# Nanobody substitutions against a PPM-type phosphatase domain

The target is a PPM-type phosphatase domain-containing protein from Eisenbacteria bacterium.

Target sequence: MQRDLLPVTPRVPGYTIHAFLESCYEVGGDLYDFRVGGDGVVLLMVGDVTGKGMGAALLMSSFLASARVLYESYTDPAEFAARLGAIINRSTDSKRFVTGFVGRLDPTTHALTYVNAGHPPPLLIRDGKLRELQSTGIPFGVLPQFPYEARTVTMEAGEVLALFSDGIPEAQRGEELFGDERVREAMIEAAASSDLPRMREKIVERVRGFEGESPRSDDITLVLVRRD

Starting nanobody, numbered sequentially: QVQLVESGGGLVQAGGSLRLSCAASERTFSDYLMGWFRQAPGKEREFVAAITGSRGFRDYADSVKGRFTISRDNNKNTISLQMNSLKPEDTAVYYCAALSPEGFGGLRRWFLHWGQGTQVTVSS

Folding the sequences together gives this model.
């Protein structure tokens, strides 16, 4: 049921996109979404609700519905984030919020303008090196109003943007977590792959290999965007 | 782990003033969003005021704008809530809250930490 809400990856000239979500529960708090406007500009989003269970899933459904309504009027990430955050604040109790990343990609200029609202920093990977898209504001829903700021980077040819949920760095083997360093190493190694499905496979295999027989603790979401 | 300790609550007459304080246990306090929430009997906890460390942004619930002022003292690692022109409707348990990432392996998770609360009672 939750997978039926996720979009098909769009066709974007000059770009290849691969998305993957695997829930550890029947209903999870992770999602991703895409919108391609008439001008070819792409809005992309990843989100994760704090907490688990039906309450988290209902808030995530509200988040997605709200974002899809806002896409119609607000393509500037800072304005979009401010509006979305206010809507989520009205929809939540004091103990829930949504971490998220909202990006606006112009495939003709290769500009990626983004707000990172407390989400694990996405990675830009090229030639064995990476850049992190650090947080630019607080998670959605914490305050009634927050003046989010956007930042802009240019994607280089061959560069891969990796958007992921905290299920990857927080994968567990006993009390040990996979951790940020293993994420960076896995992403750099996997980005040498010939295609994005193979890159995703390698990353997921590293995470599952680390977990071994331990139960998974959270959803795994991975969205890969490469400038061809 | 961040520990938050509230003080300054009490009984006050309508129209009076109180000043709440919240002390945080860690130096990283200045980098985090801090704020006040309150919960009246039989009601949900509601937002009162917030202050950031990095940009000095302050925000208030509409019901308290113009009467309450949030402030921060980085030397004492505290935030305060000056409450003026108090009304019986302001009677509640007031909680200090902080959004502080607690990371391991360099990746941070955002948490909202709560103090134990301090009672404010406004009598007519």

All structures and binding outcomes here are computed predictions, not measurements.

## D59->R + L99->F

Q: Is this pair predicted to be beneficial, detrimental or neutral?

A: Strongly detrimental. In the starting binder, CDR3 residue L99 packs against target F97, I138, P139 and V142, while CDR2 residue D59 grazes Q145. The variant has no reliable pose. An aromatic ring may crowd that hydrophobic patch, but the charge reversal could also matter. The start remains the incumbent.

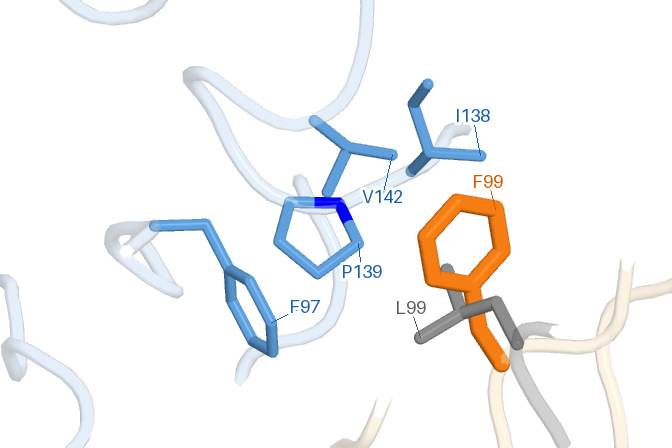
L99->F near target F97, I138, P139 and V142, with the old side chain gray, the new one orange and target residues blue. In every panel, a dashed line is a polar contact in that particular model; the discussion ignores those that don't recur across predictions.

## G56->S + F104->R + L107->F + R108->P

Q: Would the model prefer this design over the incumbent?

A: Yes, it is predicted to bind better. Binder L107 rested only on target P169, whereas F107 also reaches P121, F164, D180, V183 and R184, suggesting that the ring fills a largely nonpolar pocket. R104 keeps target L177 and adds E170. P108 brushes D166, and S56 makes no lasting contact. The credit cannot be divided, and all four carry forward.

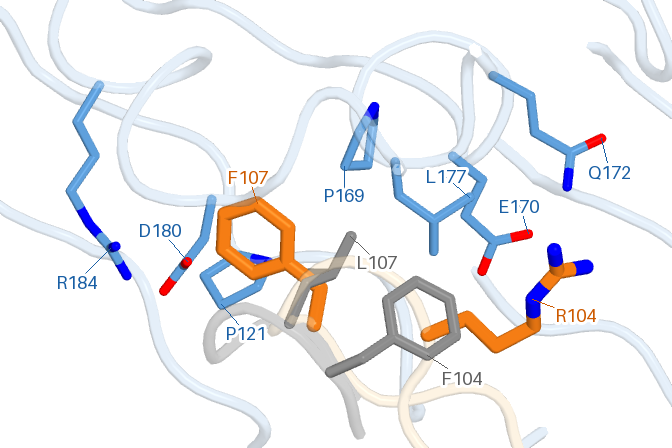
L107->F and F104->R with target P121, P169, E170, L177, D180 and R184.

## R104->I + G105->E

Q: What is the computed verdict?

A: Detrimental. Binder I104 preserves the packing on target E170 and L177, but E105 loses glycine's backbone hydrogen bond to D180, and binder F107 slips off R184. Glutamate may disturb the loop's shape or repel the acidic D180. The incumbent stays.

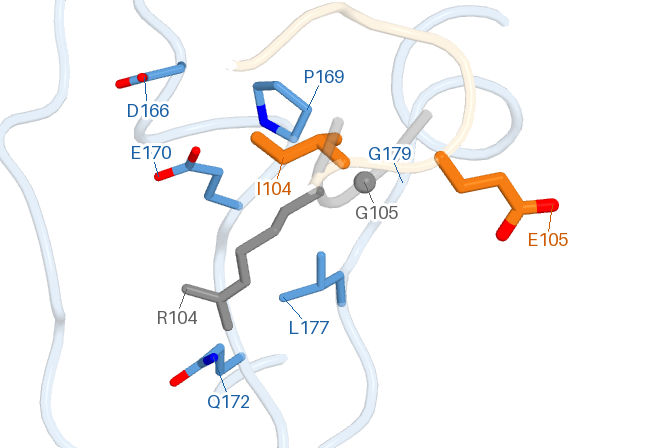
R104->I and G105->E near target E170, L177 and G179.

## F107->Y + W110->S

Q: Does this design gain or lose predicted affinity?

A: It loses a great deal, and no trustworthy pose emerges. The incumbent's W110 lies against target F97, G118 and P139 and hydrogen-bonds to the G118 backbone, a reach serine cannot match. Tyrosine also brings a hydroxyl to the pocket around binder F107. Either could be responsible, and neither is kept.

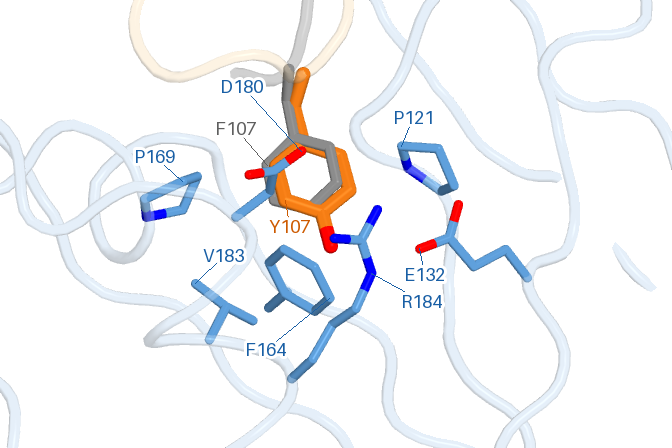
F107->Y among target P121, F164, P169, V183 and R184.

## G103->L + F111->S

Q: Does this pair enhance modelled binding?

A: Yes, and it forms the new incumbent. The substituted sites offer little explanation: binder 103 has no steady target contact before or after, and 111 only skims target F97. Elsewhere, binder R104 gains a salt bridge to E170 while F107 loses R184, so the loop may settle differently.

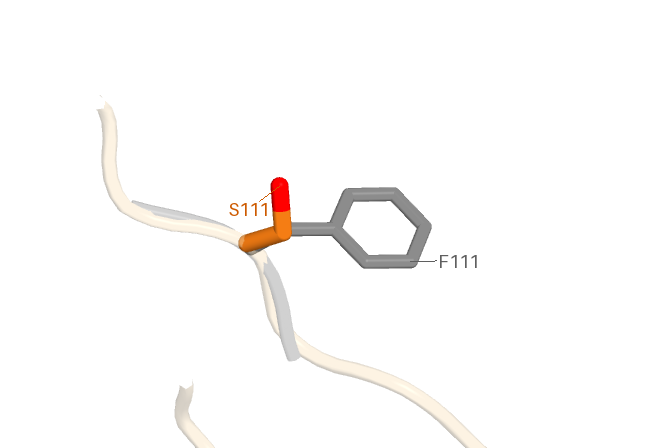
F111->S, with no target residue close enough to draw.

## A50->M + F57->Y

Q: Which predicted label fits: beneficial, detrimental or neutral?

A: Detrimental. In CDR2, M50 touches target L143 just as alanine did. F57 covered L143, F146 and P147, but Y57 retains only P147. The added hydroxyl or the bulkier methionine may push the ring off this nonpolar surface. Both are dropped.

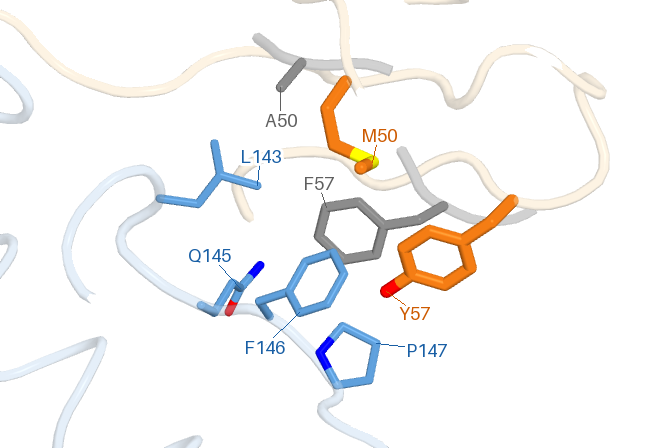
F57->Y and A50->M beside target L143, F146 and P147.

## R104->F + R109->K

Q: Is this design favored over the incumbent?

A: No, the two are predicted to bind about equally. Binder F104 still packs on target E170 and L177 but gives up the salt bridge. K109 preserves arginine's salt bridges to D166 and E170 and adds packing on E170. The effects may be small or may cancel. The incumbent holds.

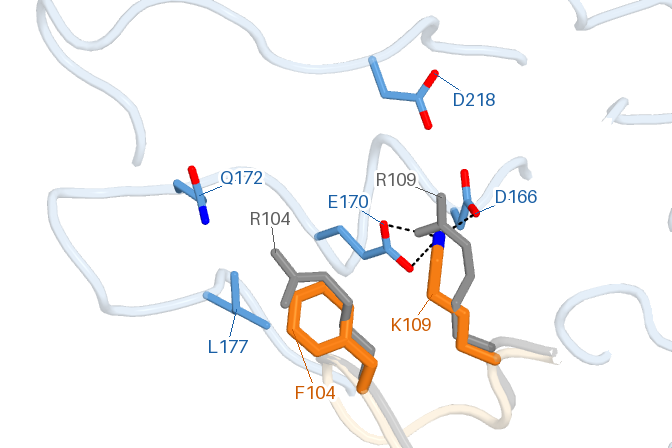
R104->F and R109->K near target D166, E170 and L177.

## L33->F + L112->V

Q: What is the model's verdict here?

A: Strongly detrimental. L33 in CDR1 spans target I138 and L143, while F33 meets only L143, perhaps because the rigid ring fits poorly between them. The shorter V112 loses leucine's faint contacts with target S94 and F97. Neither carries forward.

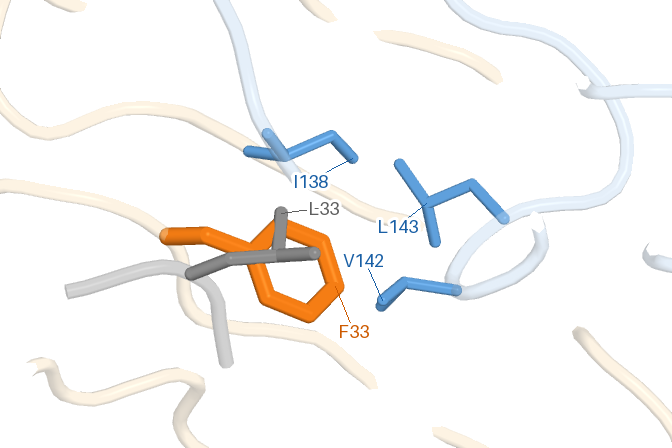
L33->F beside target I138, V142 and L143.

## F57->A + L112->V

Q: Does predicted affinity rise or fall?

A: It falls sharply. Alanine abandons the binder ring's contacts with target L143, F146 and P147. Losses spread: binder A50 leaves L143, L99 leaves I138 and W114 leaves S94. V112 packs on F97 this time and binder D59 gains a hydrogen bond to the Q145 backbone, but these do not compensate. F57 looks like an anchor, although both this design and the previous one contain V112. The incumbent stands.

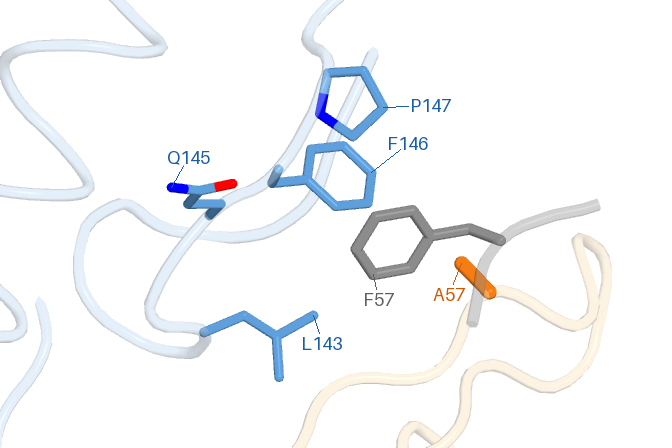
F57->A facing target L143, F146 and P147.

## T52->S + R109->K

Q: Is binding expected to improve with this pair?

A: Yes, and both substitutions join the incumbent. Binder K109 again pairs with target D166 and E170 and packs on E170, so lysine appears to suit this acidic site. Position 52 makes no stable contact either way. The earlier tie included F104, so it cannot tell us which substitution helps here.

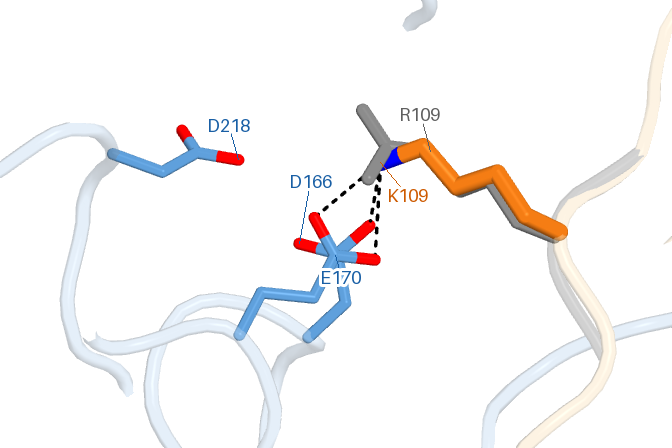
R109->K with target D166, E170 and D218.

## D59->E + G106->S

Q: Is the computed effect beneficial, detrimental or neutral?

A: Detrimental. Binder E59 grazes target Q145 as aspartate did. S106 brushes more of the target than glycine, but its neighbors suffer: binder R104 loses E170, salt bridge included, and G105 loses its backbone bond to D180. This turn may need glycine's flexibility. The pair is discarded.

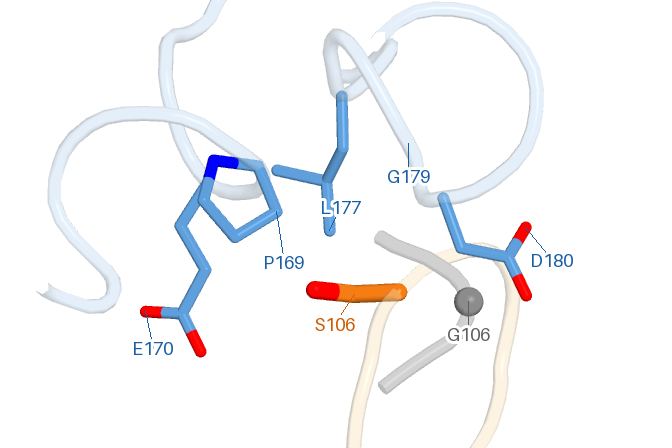
G106->S near target P169, E170, L177, G179 and D180.

## G105->K + F107->S

Q: Would this design be preferred for engaging the target?

A: No, the incumbent is predicted to bind far better. Binder S107 keeps only target P169, vacating most of the pocket, and K105 loses the backbone bond to D180. The salt bridges from binder R104 to E170 and K109 to D166 also vanish. Glutamate and lysine at 105 both accompany a lost hydrogen bond, which suggests that shape matters more than charge.

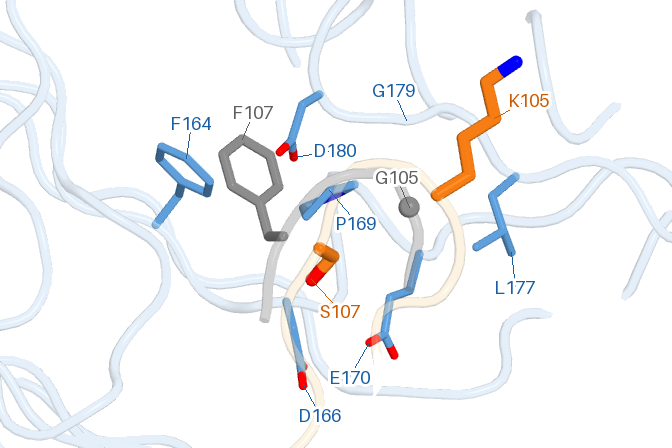
F107->S and G105->K near target F164, P169, L177 and D180.

## F107->M + S111->P

Q: What verdict does the prediction give?

A: Strongly detrimental, with no dependable pose to inspect. Methionine is hydrophobic but lacks the flat face that binder F107 offers target P121, F164 and P169. Proline replaces a residue that hardly meets the target, yet could distort the backbone beside binder W110. The incumbent is unchanged.

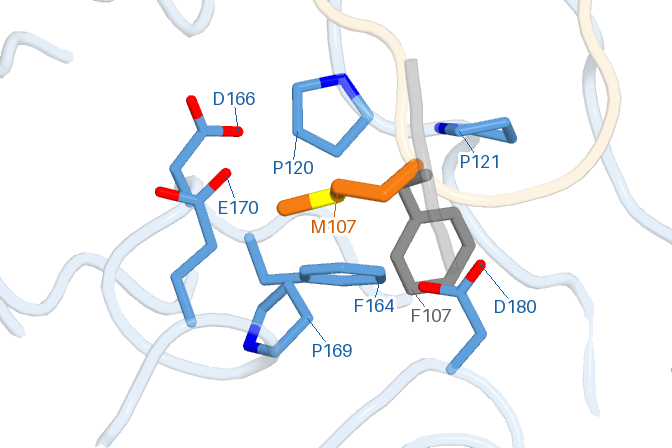
F107->M among target P121, F164, P169 and D180.

## L99->Y

Q: Does this substitution gain or lose modelled affinity?

A: It loses heavily and is not kept. Binder L99 packs on target I138 and V142, whereas Y99 holds only V142. Binder W110 also loses its hydrogen bond to G118, although F107 regains R184. This lone substitution, together with the earlier design containing F99, suggests that an aromatic ring is too bulky here.

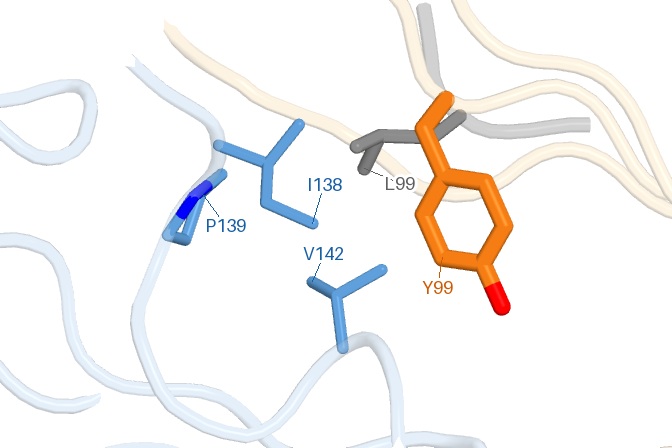
L99->Y against target I138, P139 and V142.

## G53->R

Q: Does this substitution enhance predicted binding?

A: Yes, and it is retained. Neither glycine nor arginine at this CDR2 position contacts the target steadily, so the benefit is probably indirect. Binder Y32 takes over target I138 from L33, F107 regains R184, and L112 packs on F97.

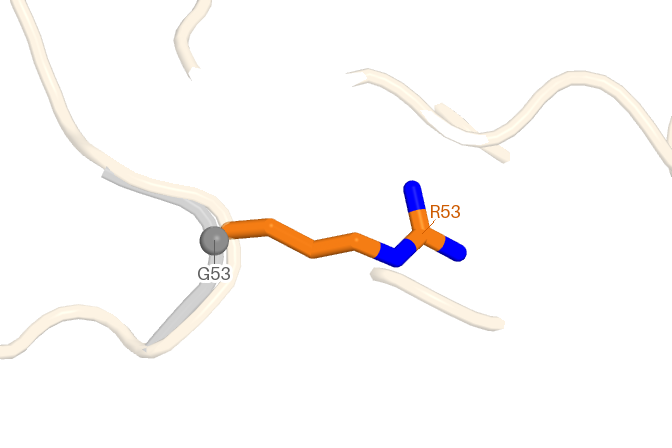
G53->R, with no target residue near enough to show.

## What the target wants

The best design combines T52->S + G53->R + G56->S + G103->L + F104->R + L107->F + R108->P + R109->K + F111->S. It is predicted to bind far better than the start, with a confidently modelled interface.

Its sequence: QVQLVESGGGLVQAGGSLRLSCAASERTFSDYLMGWFRQAPGKEREFVAAISRSRSFRDYADSVKGRFTISRDNNKNTISLQMNSLKPEDTAVYYCAALSPELRGGFPKWSLHWGQGTQVTVSS

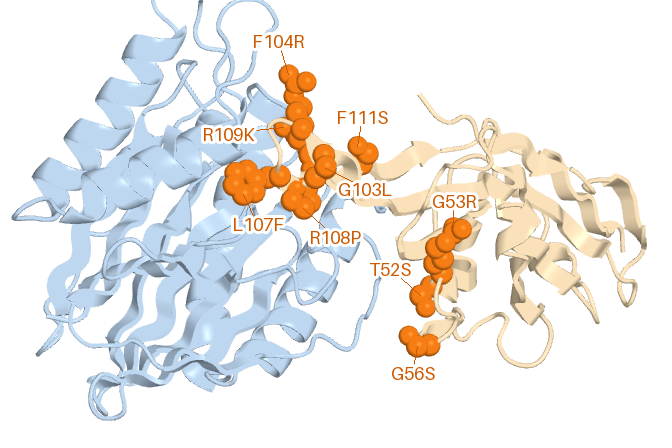
The final complex, with the target pale blue, the binder pale orange and side chains that differ from the start as orange spheres.

The predictions favor a CDR3 anchored by two aromatics: F107 in the pocket around target P121, F164, P169 and V183, and W110 against F97, G118 and P139. Between them, binder 109 offers a positive charge to target D166 and E170, with lysine in the best design. R104 also pairs with E170, though its charge appears less essential. Glycines at binder 105 and 106 seem to preserve the backbone bond to D180.

Along the target loop from I138 to P147, the predictions favor closely fitted nonpolar groups: binder L99, L33, A50 and F57, supported by Y32 and framework F47. Positions with little direct contact, such as 53, are also worth varying.

They disfavor aromatics at binder 99 most clearly. On weaker evidence from combined substitutions, they also argue against enlarging 33 or 50, shortening 112, replacing the glycines at 105 and 106, or swapping out the rings at 57, 107 and 110.